# Editing a minibinder against an HCP-like protein

The target is an HCP-like protein from *Diversispora epigaea*, possibly a single domain of it.

Target sequence: MCYEDGIGTIKDEEKAFQWYLKSAEGGYSNAQFNLAVCYDNGIGTIKDEEKTFQWYLKSAEGGDIKGQCNLAICYDNGIGTIKDEEKAFQWYLKSAEGGILKDNTILPYVMIMGLEP

Starting binder sequence: MSKITLEQVVRVILKGDPDNIYNLGKAMALSGKSAEELEELLFNSFVVSVNYFDDLEVLREFLEILVYILKRRRGDFDVDVDEMFEKILAKKQ

Computed backbone of the complex, before any changes:
């Protein structure tokens, strides 16, 4: 259980950051997402928008749906990158479609209704 | 920009995952589609999915998210969500 006071919370946050950093460098996309959150909010580290963007990008490319959504937010608002609404659109759409292409139960409904793939 | 299609909307709605539905709403807000185009797309998507989708609360949430995002994005989009949802349900026949 995490305590919310500043002194105890700071030390626990630094330990959490180090665990996320180690896991993220190991290639786990959900850890890369959590590491980006740490940089975004200054959890266990100094807030850093460029690292926020870079780790959301790695997480998103690894297929993490939350990473894809937050990368879209970065492009939409210019966080650690130049604002780019076209890329924001593409990443929001990809996040929305996460997992659907692997779900065979949806495709039959689409085919029955005569919808294009 | 990539085209948002009826198939994509139907797939996301039928999946029923709130995170996917929210992200579709953000993509729709950025698509450049008019409020009328989005309303027609949502209506057609609901009509298509209504016989395959048992949770009207998820569909209601999807509509609320899209209308909220559209109002924030366009500024002049004034839609009564309750009235629109009732019209959509009434046409499910």
């Amino acid at each position: 259980m995490c305590y919310e006071d500043g002194i105890g919370t700071i030390k626990d946050e630094e330990k959490a950051f180090q665990w996320y950093l180690k896991s993220a460098e190991g290639g786990y996309s959900n850890a890369q997402f959590n590491l980006a959150v740490c940089y975004d909010n200054g959890i266990g580290t100094i807030k850093d928008e460029e690292k926020t963007f870079q780790w959301y990008l790695k997480s998103a490319e690894g297929g993490d749906i939350k990473g894809q959504c937050n990368l879209a937010i970065c492009y939409d608002n210019g966080i650690g990158t130049i604002k780019d609404e076209e890329k924001a659109f593409q990443w929001y759409l990809k996040s929305a479609e996460g997992g659907i292409l692997k779900d065979n139960t949806i495709l039959p409904y689409v085919m029955i209704m005569g919808l294009e793939p | 920009m990539s085209k948002i299609t009826l198939e994509q909307v139907v797939r996301v709605i039928l999946k029923g995952d709130p995170d996917n539905i929210y992200n579709l709403g953000k993509a729709m807000a950025l698509s450049g589609k008019s409020a009328e185009e989005l309303e027609e797309l949502l209506f057609n998507s609901f009509v298509v999915s209504v016989n395959y989708f048992d949770d009207l609360e998820v569909l209601r949430e999807f509509l609320e998210i899209l209308v909220y995002i559209l109002k924030r994005r366009r500024g002049d989009f004034d839609v009564d969500v309750d009235e629109m949802f009732e019209k959509i349900l009434a046409k499910k026949q």

Every structure and outcome here is computed, and none has been measured.

## Step 1: Val10Arg

Val10, in the binder's first helix, has no lasting contact with the target. With arginine in its place, the design is predicted to bind more tightly, and it becomes the template.

Arg10 makes no lasting contact either, but its neighbor Arg11 gains a salt bridge to the target's Glu97. The benefit may therefore be indirect, coming from a repositioned neighbor or from extra positive charge near an acidic surface.

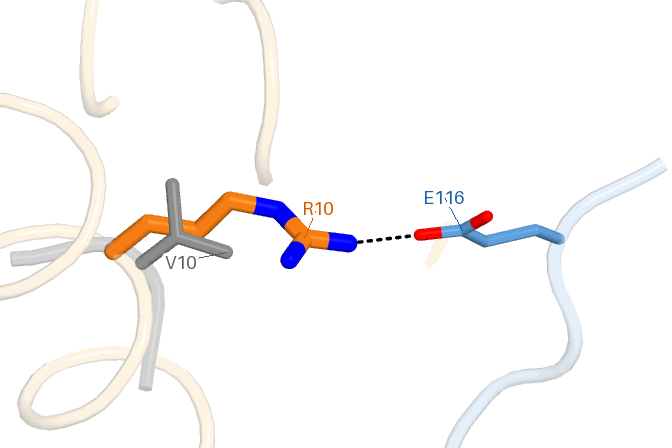
Val10Arg near the target's Glu116, with the old binder laid onto the new pose, the old side chain gray, the new one orange and target residues blue. Here and below, any dashes link polar atoms that lie close in one sampled model; the text counts only contacts that most of the models share.

## Step 2: Ala27Leu

Ala27, in the binder's second helix, sits against the target's Phe89, Tyr92 and Leu93. The leucine variant is far less likely to bind, by the model, and the template keeps alanine.

No reliable pose emerges, so there are no new contacts to inspect. Leucine suits these hydrophobic neighbors chemically, but alanine's methyl group probably already fills the available space.

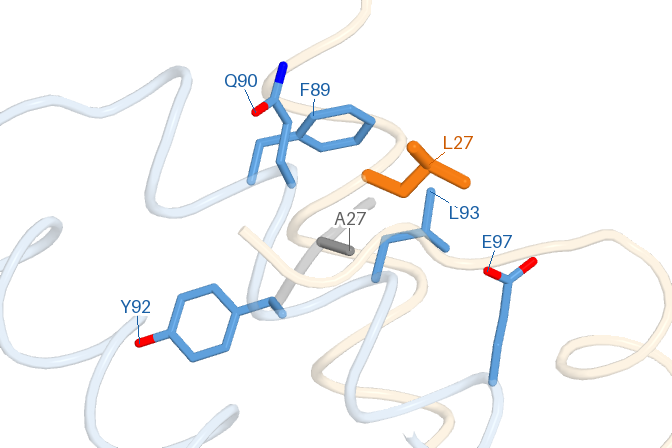
Ala27Leu laid onto the earlier design's pose, near the target's Phe89, Tyr92 and Leu93.

## Step 3: Asn20Gln

Asn20, also in helix 2, rests on the target's Ala96 and hydrogen-bonds to its backbone. Glutamine makes the modelled interaction much weaker, so Asn20 stays.

The model cannot place this variant with confidence. Glutamine carries the same amide on a longer, more flexible linker, which may leave the polar group poorly positioned against the target's backbone.

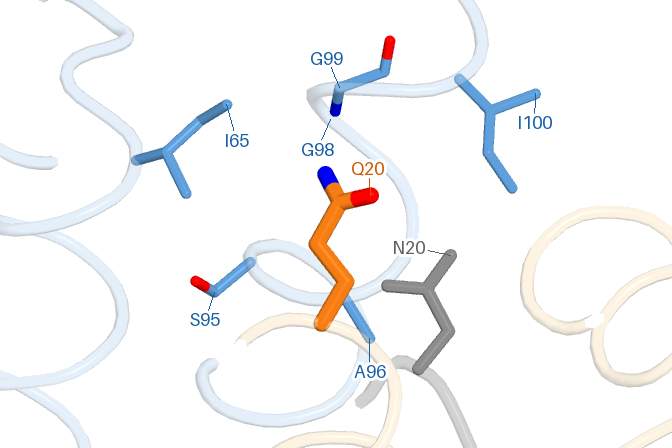
Asn20Gln beside the target's Ser95, Ala96 and Gly98.

## Step 4: Leu30Asn

Further along helix 2, Leu30 lies against the target's Glu85, Ala88, Phe89 and Tyr92. The asparagine variant is expected to be a far weaker binder and is dropped.

Its pose is uncertain. Asparagine branches much as leucine does, but it is polar, and burying an amide against aromatic rings costs it favorable interactions with water. Losing leucine's hydrophobic fit is the likely problem.

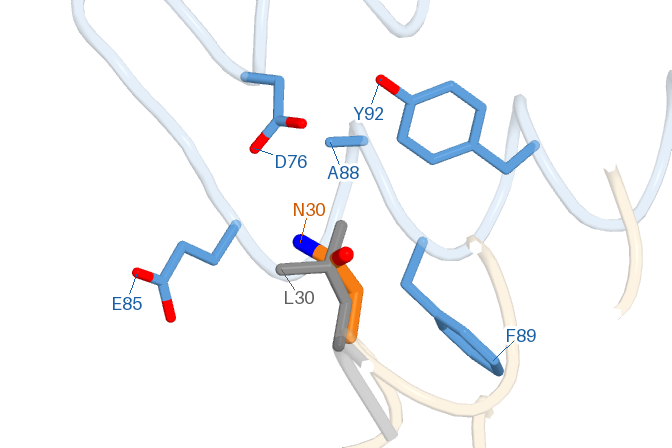
Leu30Asn among the target's Glu85, Ala88, Phe89 and Tyr92.

## Step 5: Lys15Leu

The binder's Lys15, in helix 1, hydrogen-bonds to the backbone of the target's Glu97 and touches Ile106. Predicted binding is about the same with leucine, and the template retains lysine.

Leu15 gives up those contacts and leans on the target's Ile100. A hydrophobic contact seems to compensate for what is lost, suggesting that this position accepts quite different chemistries.

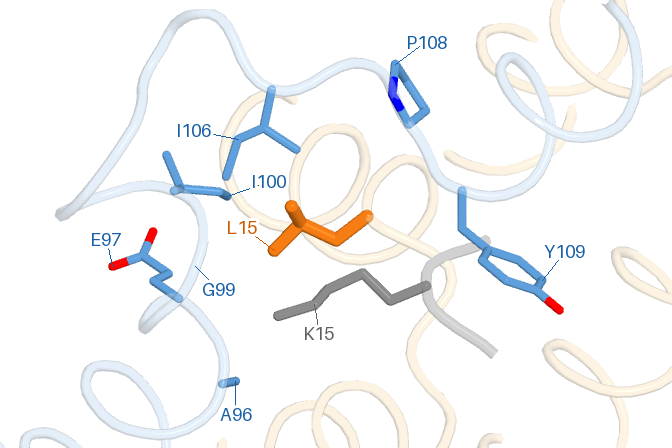
Lys15Leu near the target's Glu97, Ile100 and Ile106.

## Step 6: Leu30Lys

This edit puts lysine where the binder's Leu30 meets the target's Glu85, Ala88, Phe89 and Tyr92. The design is predicted to bind far more weakly, and leucine remains.

No convincing complex forms in the model. Although lysine could in principle pair with Glu85, its flexible, charged side chain is probably a poor substitute for leucine against the aromatic rings.

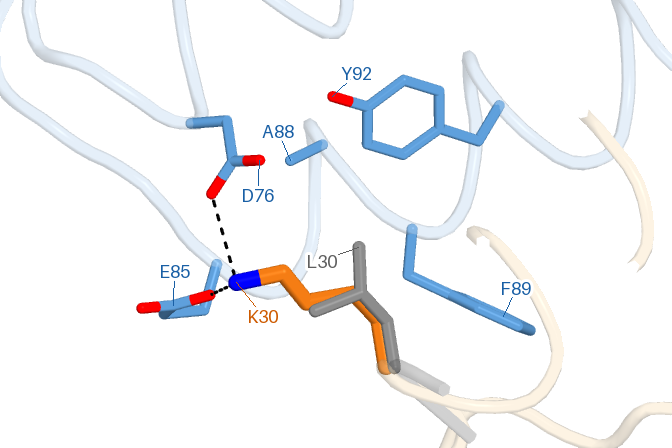
Leu30Lys with the target's Asp76, Glu85, Phe89 and Tyr92.

## Step 7: Ser2Arg

Ser2, in the binder's N-terminal loop, hydrogen-bonds to the target's Glu86 and touches Phe89. With arginine, the modelled interaction gets stronger. The template now carries both Arg2 and Arg10.

Arg2 forms salt bridges with Glu85 and Glu86, lying against both while keeping the Phe89 contact. Its length and positive charge plausibly explain the gain, since it can engage the adjacent carboxylates together.

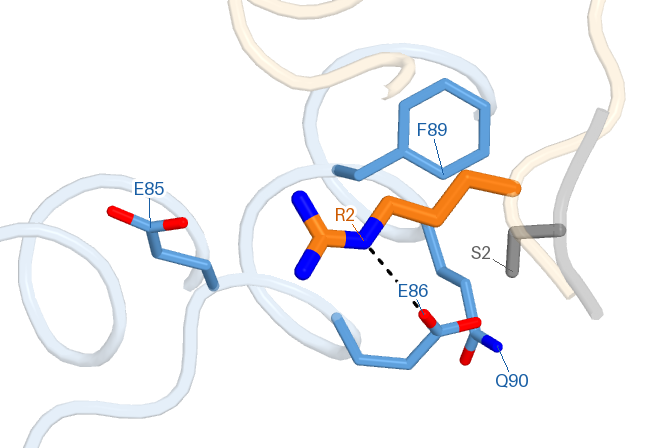
Ser2Arg beside the target's Glu85, Glu86 and Phe89.

## Step 8: Gln8Glu

Gln8, in the binder's first helix, forms a hydrogen bond with the target's Glu97. Changing it to glutamate yields what is expected to be a much weaker binder, so glutamine is kept.

Glu8 brings a negative charge close to Glu97, and the pose shifts. The old and new side chains have almost the same shape, which points to repulsion and the loss of a hydrogen-bond donor as the causes.

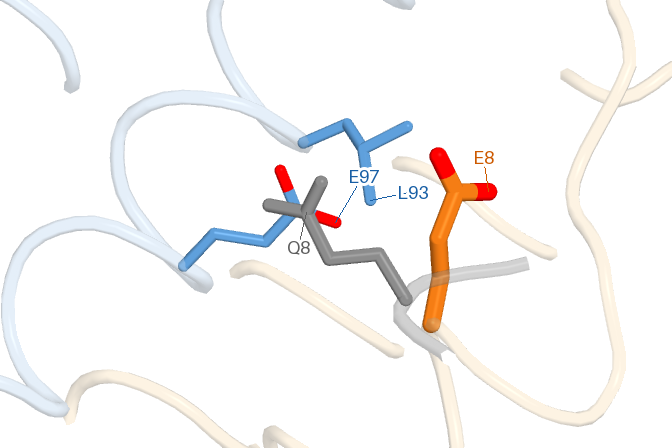
Gln8Glu near the target's Leu93 and Glu97.

## Step 9: Asn20His

In the current template, the binder's Asn20 touches the target's Ala96 without a steady hydrogen bond. Histidine leaves the modelled interaction essentially unchanged and is not carried forward.

His20 hydrogen-bonds to the backbone of Ser95 and Ala96 and lies against Ala96 and Gly98, yet these added contacts bring no predicted gain. Because histidine is tolerated, bulk alone cannot explain the glutamine result. Histidine and asparagine can both hold a donor nitrogen at a similar distance from the main chain, so placement may matter more.

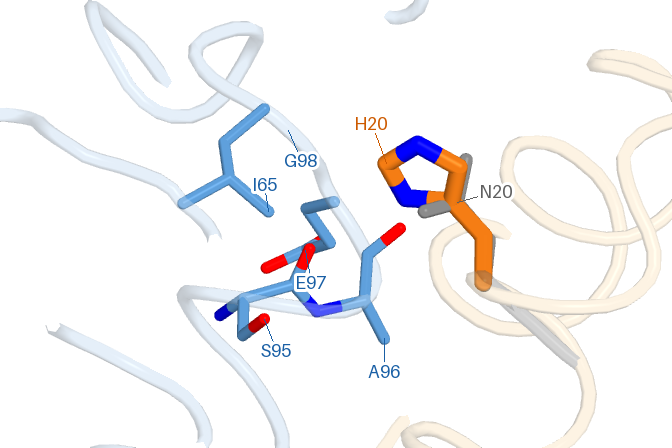
Asn20His near the target's Ser95, Ala96 and Gly98, with the old binder laid onto the new pose.

## Step 10: Leu30Ala

Alanine trims the binder's Leu30, which contacts the target's Glu85, Ala88, Phe89 and Tyr92, down to a methyl group. By the model, this design is much less likely to bind, and the template is unchanged.

The variant has no dependable pose. Alanine favors helices and adds no polar group, so the loss probably reflects hydrophobic surface left uncovered.

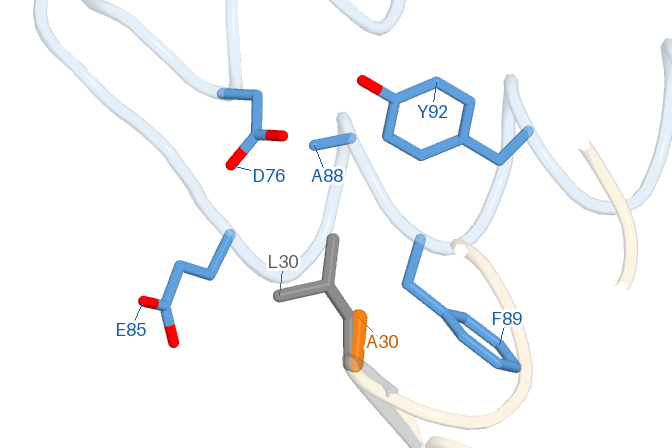
Leu30Ala laid onto the earlier design's pose, facing the target's Ala88, Phe89 and Tyr92.

## Step 11: Leu30Val

Valine offers a shorter branched side chain where the binder's Leu30 touches the target's Glu85, Ala88, Phe89 and Tyr92. Predicted binding becomes far weaker, and Leu30 is retained.

Here too, the model finds no trustworthy pose. Valine reaches less far and branches next to the backbone, which is less comfortable in a helix. Together, the variants at this position suggest a need for both leucine's hydrophobicity and its reach.

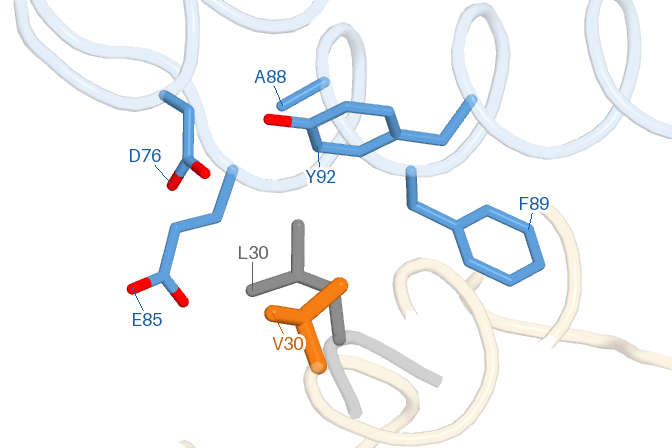
Leu30Val laid onto the earlier design's pose, near the target's Glu85, Ala88, Phe89 and Tyr92.

## Step 12: Arg2Tyr

The binder's Arg2 forms salt bridges with the target's Glu85 and Glu86 and rests on Phe89. With tyrosine there, the design is predicted to bind much more weakly, so arginine stays.

Tyr2 still touches Glu86 and Phe89, but the salt bridges and the Glu85 contact disappear. Elsewhere, the binder's Asn20 regains its hydrogen bond to the Ala96 backbone, evidently without making up the difference. Arginine outperforms both small serine and large tyrosine, which suggests that its charge matters more than its bulk.

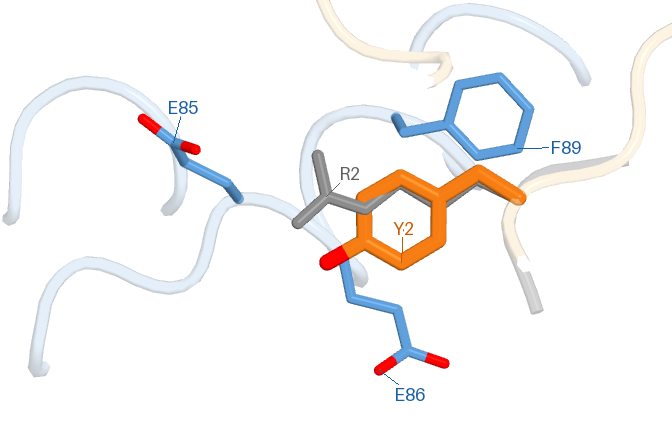
Arg2Tyr beside the target's Glu85, Glu86 and Phe89, with the old binder laid onto the new pose.

## Step 13: Asn23Ala

Asn23, in the binder's second helix, touches the target's Cys69 and Ala96 and hydrogen-bonds to Ser95. The alanine variant is expected to be a stronger binder. It becomes the template, with Ala23 joining Arg2 and Arg10.

Ala23 sits against Ser95 and Ala96, giving up the hydrogen bond and the Cys69 contact. The binder's Asn20 gains a hydrogen bond to the Ala96 backbone, while its Ile4 loses touch with Phe89. A small nonpolar side chain may let helix 2 settle more comfortably while avoiding the cost of burying a polar group.

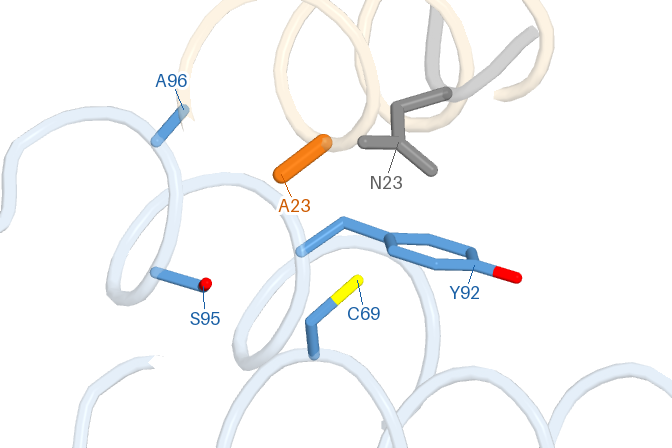
Asn23Ala among the target's Cys69, Tyr92, Ser95 and Ala96.

## Step 14: Ala23Ser

Serine adds a hydroxyl to the binder's Ala23, which touches the target's Ser95 and Ala96. The modelled interaction gets far weaker, and the template keeps alanine.

Ser23 preserves both contacts and hydrogen-bonds to Ser95, but the pose shifts. Serine and asparagine each make this bond, and each fares worse than alanine. The bond may not repay the cost of removing water from a polar group, although the contacts leave the size of serine's penalty unexplained.

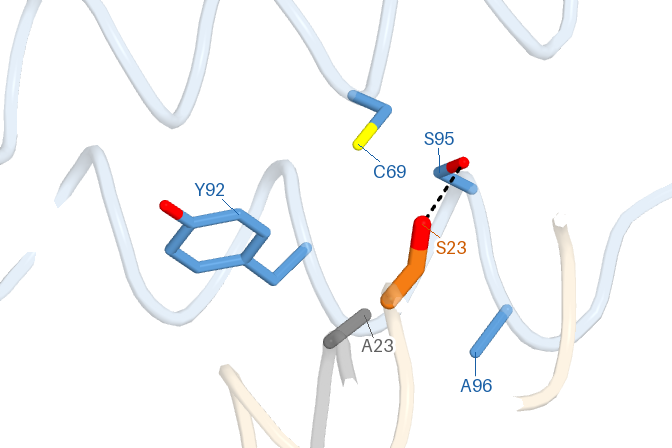
Ala23Ser next to the target's Ser95 and Ala96.

## Step 15: Asn51Gln

Asn51, in the binder's third helix, has no persistent contact with the target. The glutamine variant is about as likely to bind, by the model, and is not adopted.

Gln51 also makes no persistent contact, so a similar outcome is unsurprising. The pose does shift, for reasons the contacts do not reveal.

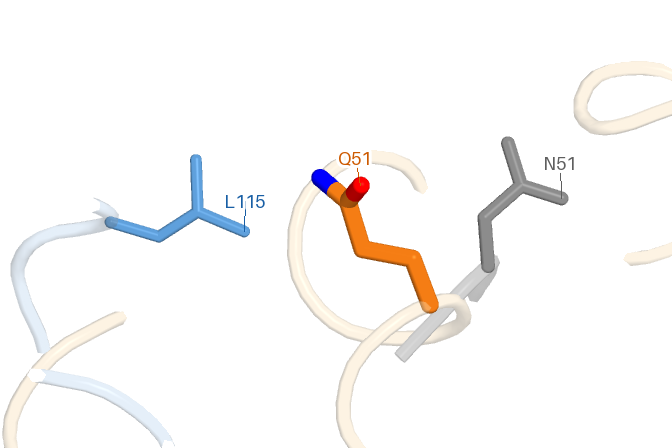
Asn51Gln with the target's Leu115.

## Step 16: Leu14Val

The binder's Leu14, in helix 1, touched the target's Tyr109 in the starting design but has no stable contact in the current template. Valine makes no appreciable difference to predicted binding, and leucine stays.

Val14 does not engage the target either. Shortening a leucine probably costs little here because, unlike Leu30, this one covers no target surface consistently.

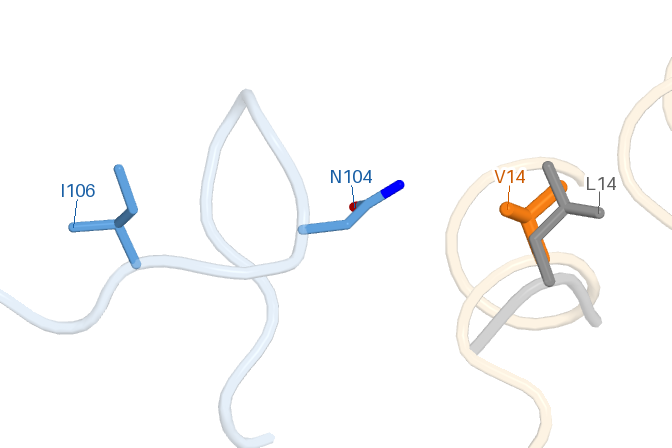
Leu14Val near the target's Asn104 and Ile106.

## The final design

The best design carries Ser2Arg/Val10Arg/Asn23Ala. It is predicted to bind far more tightly than the starting design, and the model is confident in its interface.

Final binder sequence: MRKITLEQVRRVILKGDPDNIYALGKAMALSGKSAEELEELLFNSFVVSVNYFDDLEVLREFLEILVYILKRRRGDFDVDVDEMFEKILAKKQ

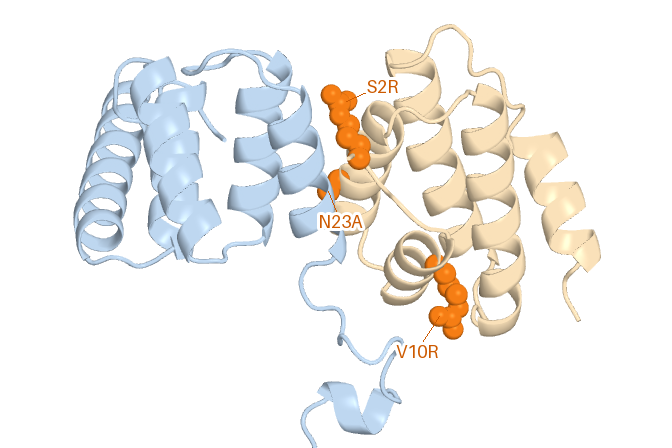
The final complex, with the target pale blue, the binder pale orange and the side chains that differ from the start shown as orange spheres.

## What this target wants from a binder

The predictions favor a close hydrophobic fit between the binder's second helix and the target's helical surface from Ala88 to Ala96. Binder position 30 does best with leucine against Ala88, Phe89 and Tyr92, while the smaller, polar and charged replacements tried all fare much worse. Positions 23 and 27 favor alanine, the former against Ser95 and Ala96 and the latter against Phe89, Tyr92 and Leu93. Position 20 suits a well-placed hydrogen-bond donor facing the backbone around Ala96, either asparagine or histidine.

Around this core, the model favors partners for the target's acidic residues: arginine at binder position 2 for Glu85 and Glu86, and glutamine at position 8 for Glu97. Arginine at position 10 also helps, apparently indirectly. The binder's Arg73 pairs with Asp76 and Glu85, and its Val12 and Lys26 touch Ala96 and Tyr92 respectively, but these positions remain untested. Positions 14, 15 and 51 tolerate the substitutions tried.

The predictions argue against added bulk at position 27, polar side chains at 23, glutamine at 20, loss of the positive charge at 2, and a negative charge at 8 facing Glu97. They reward matching size and charge to each site more consistently than adding hydrogen bonds.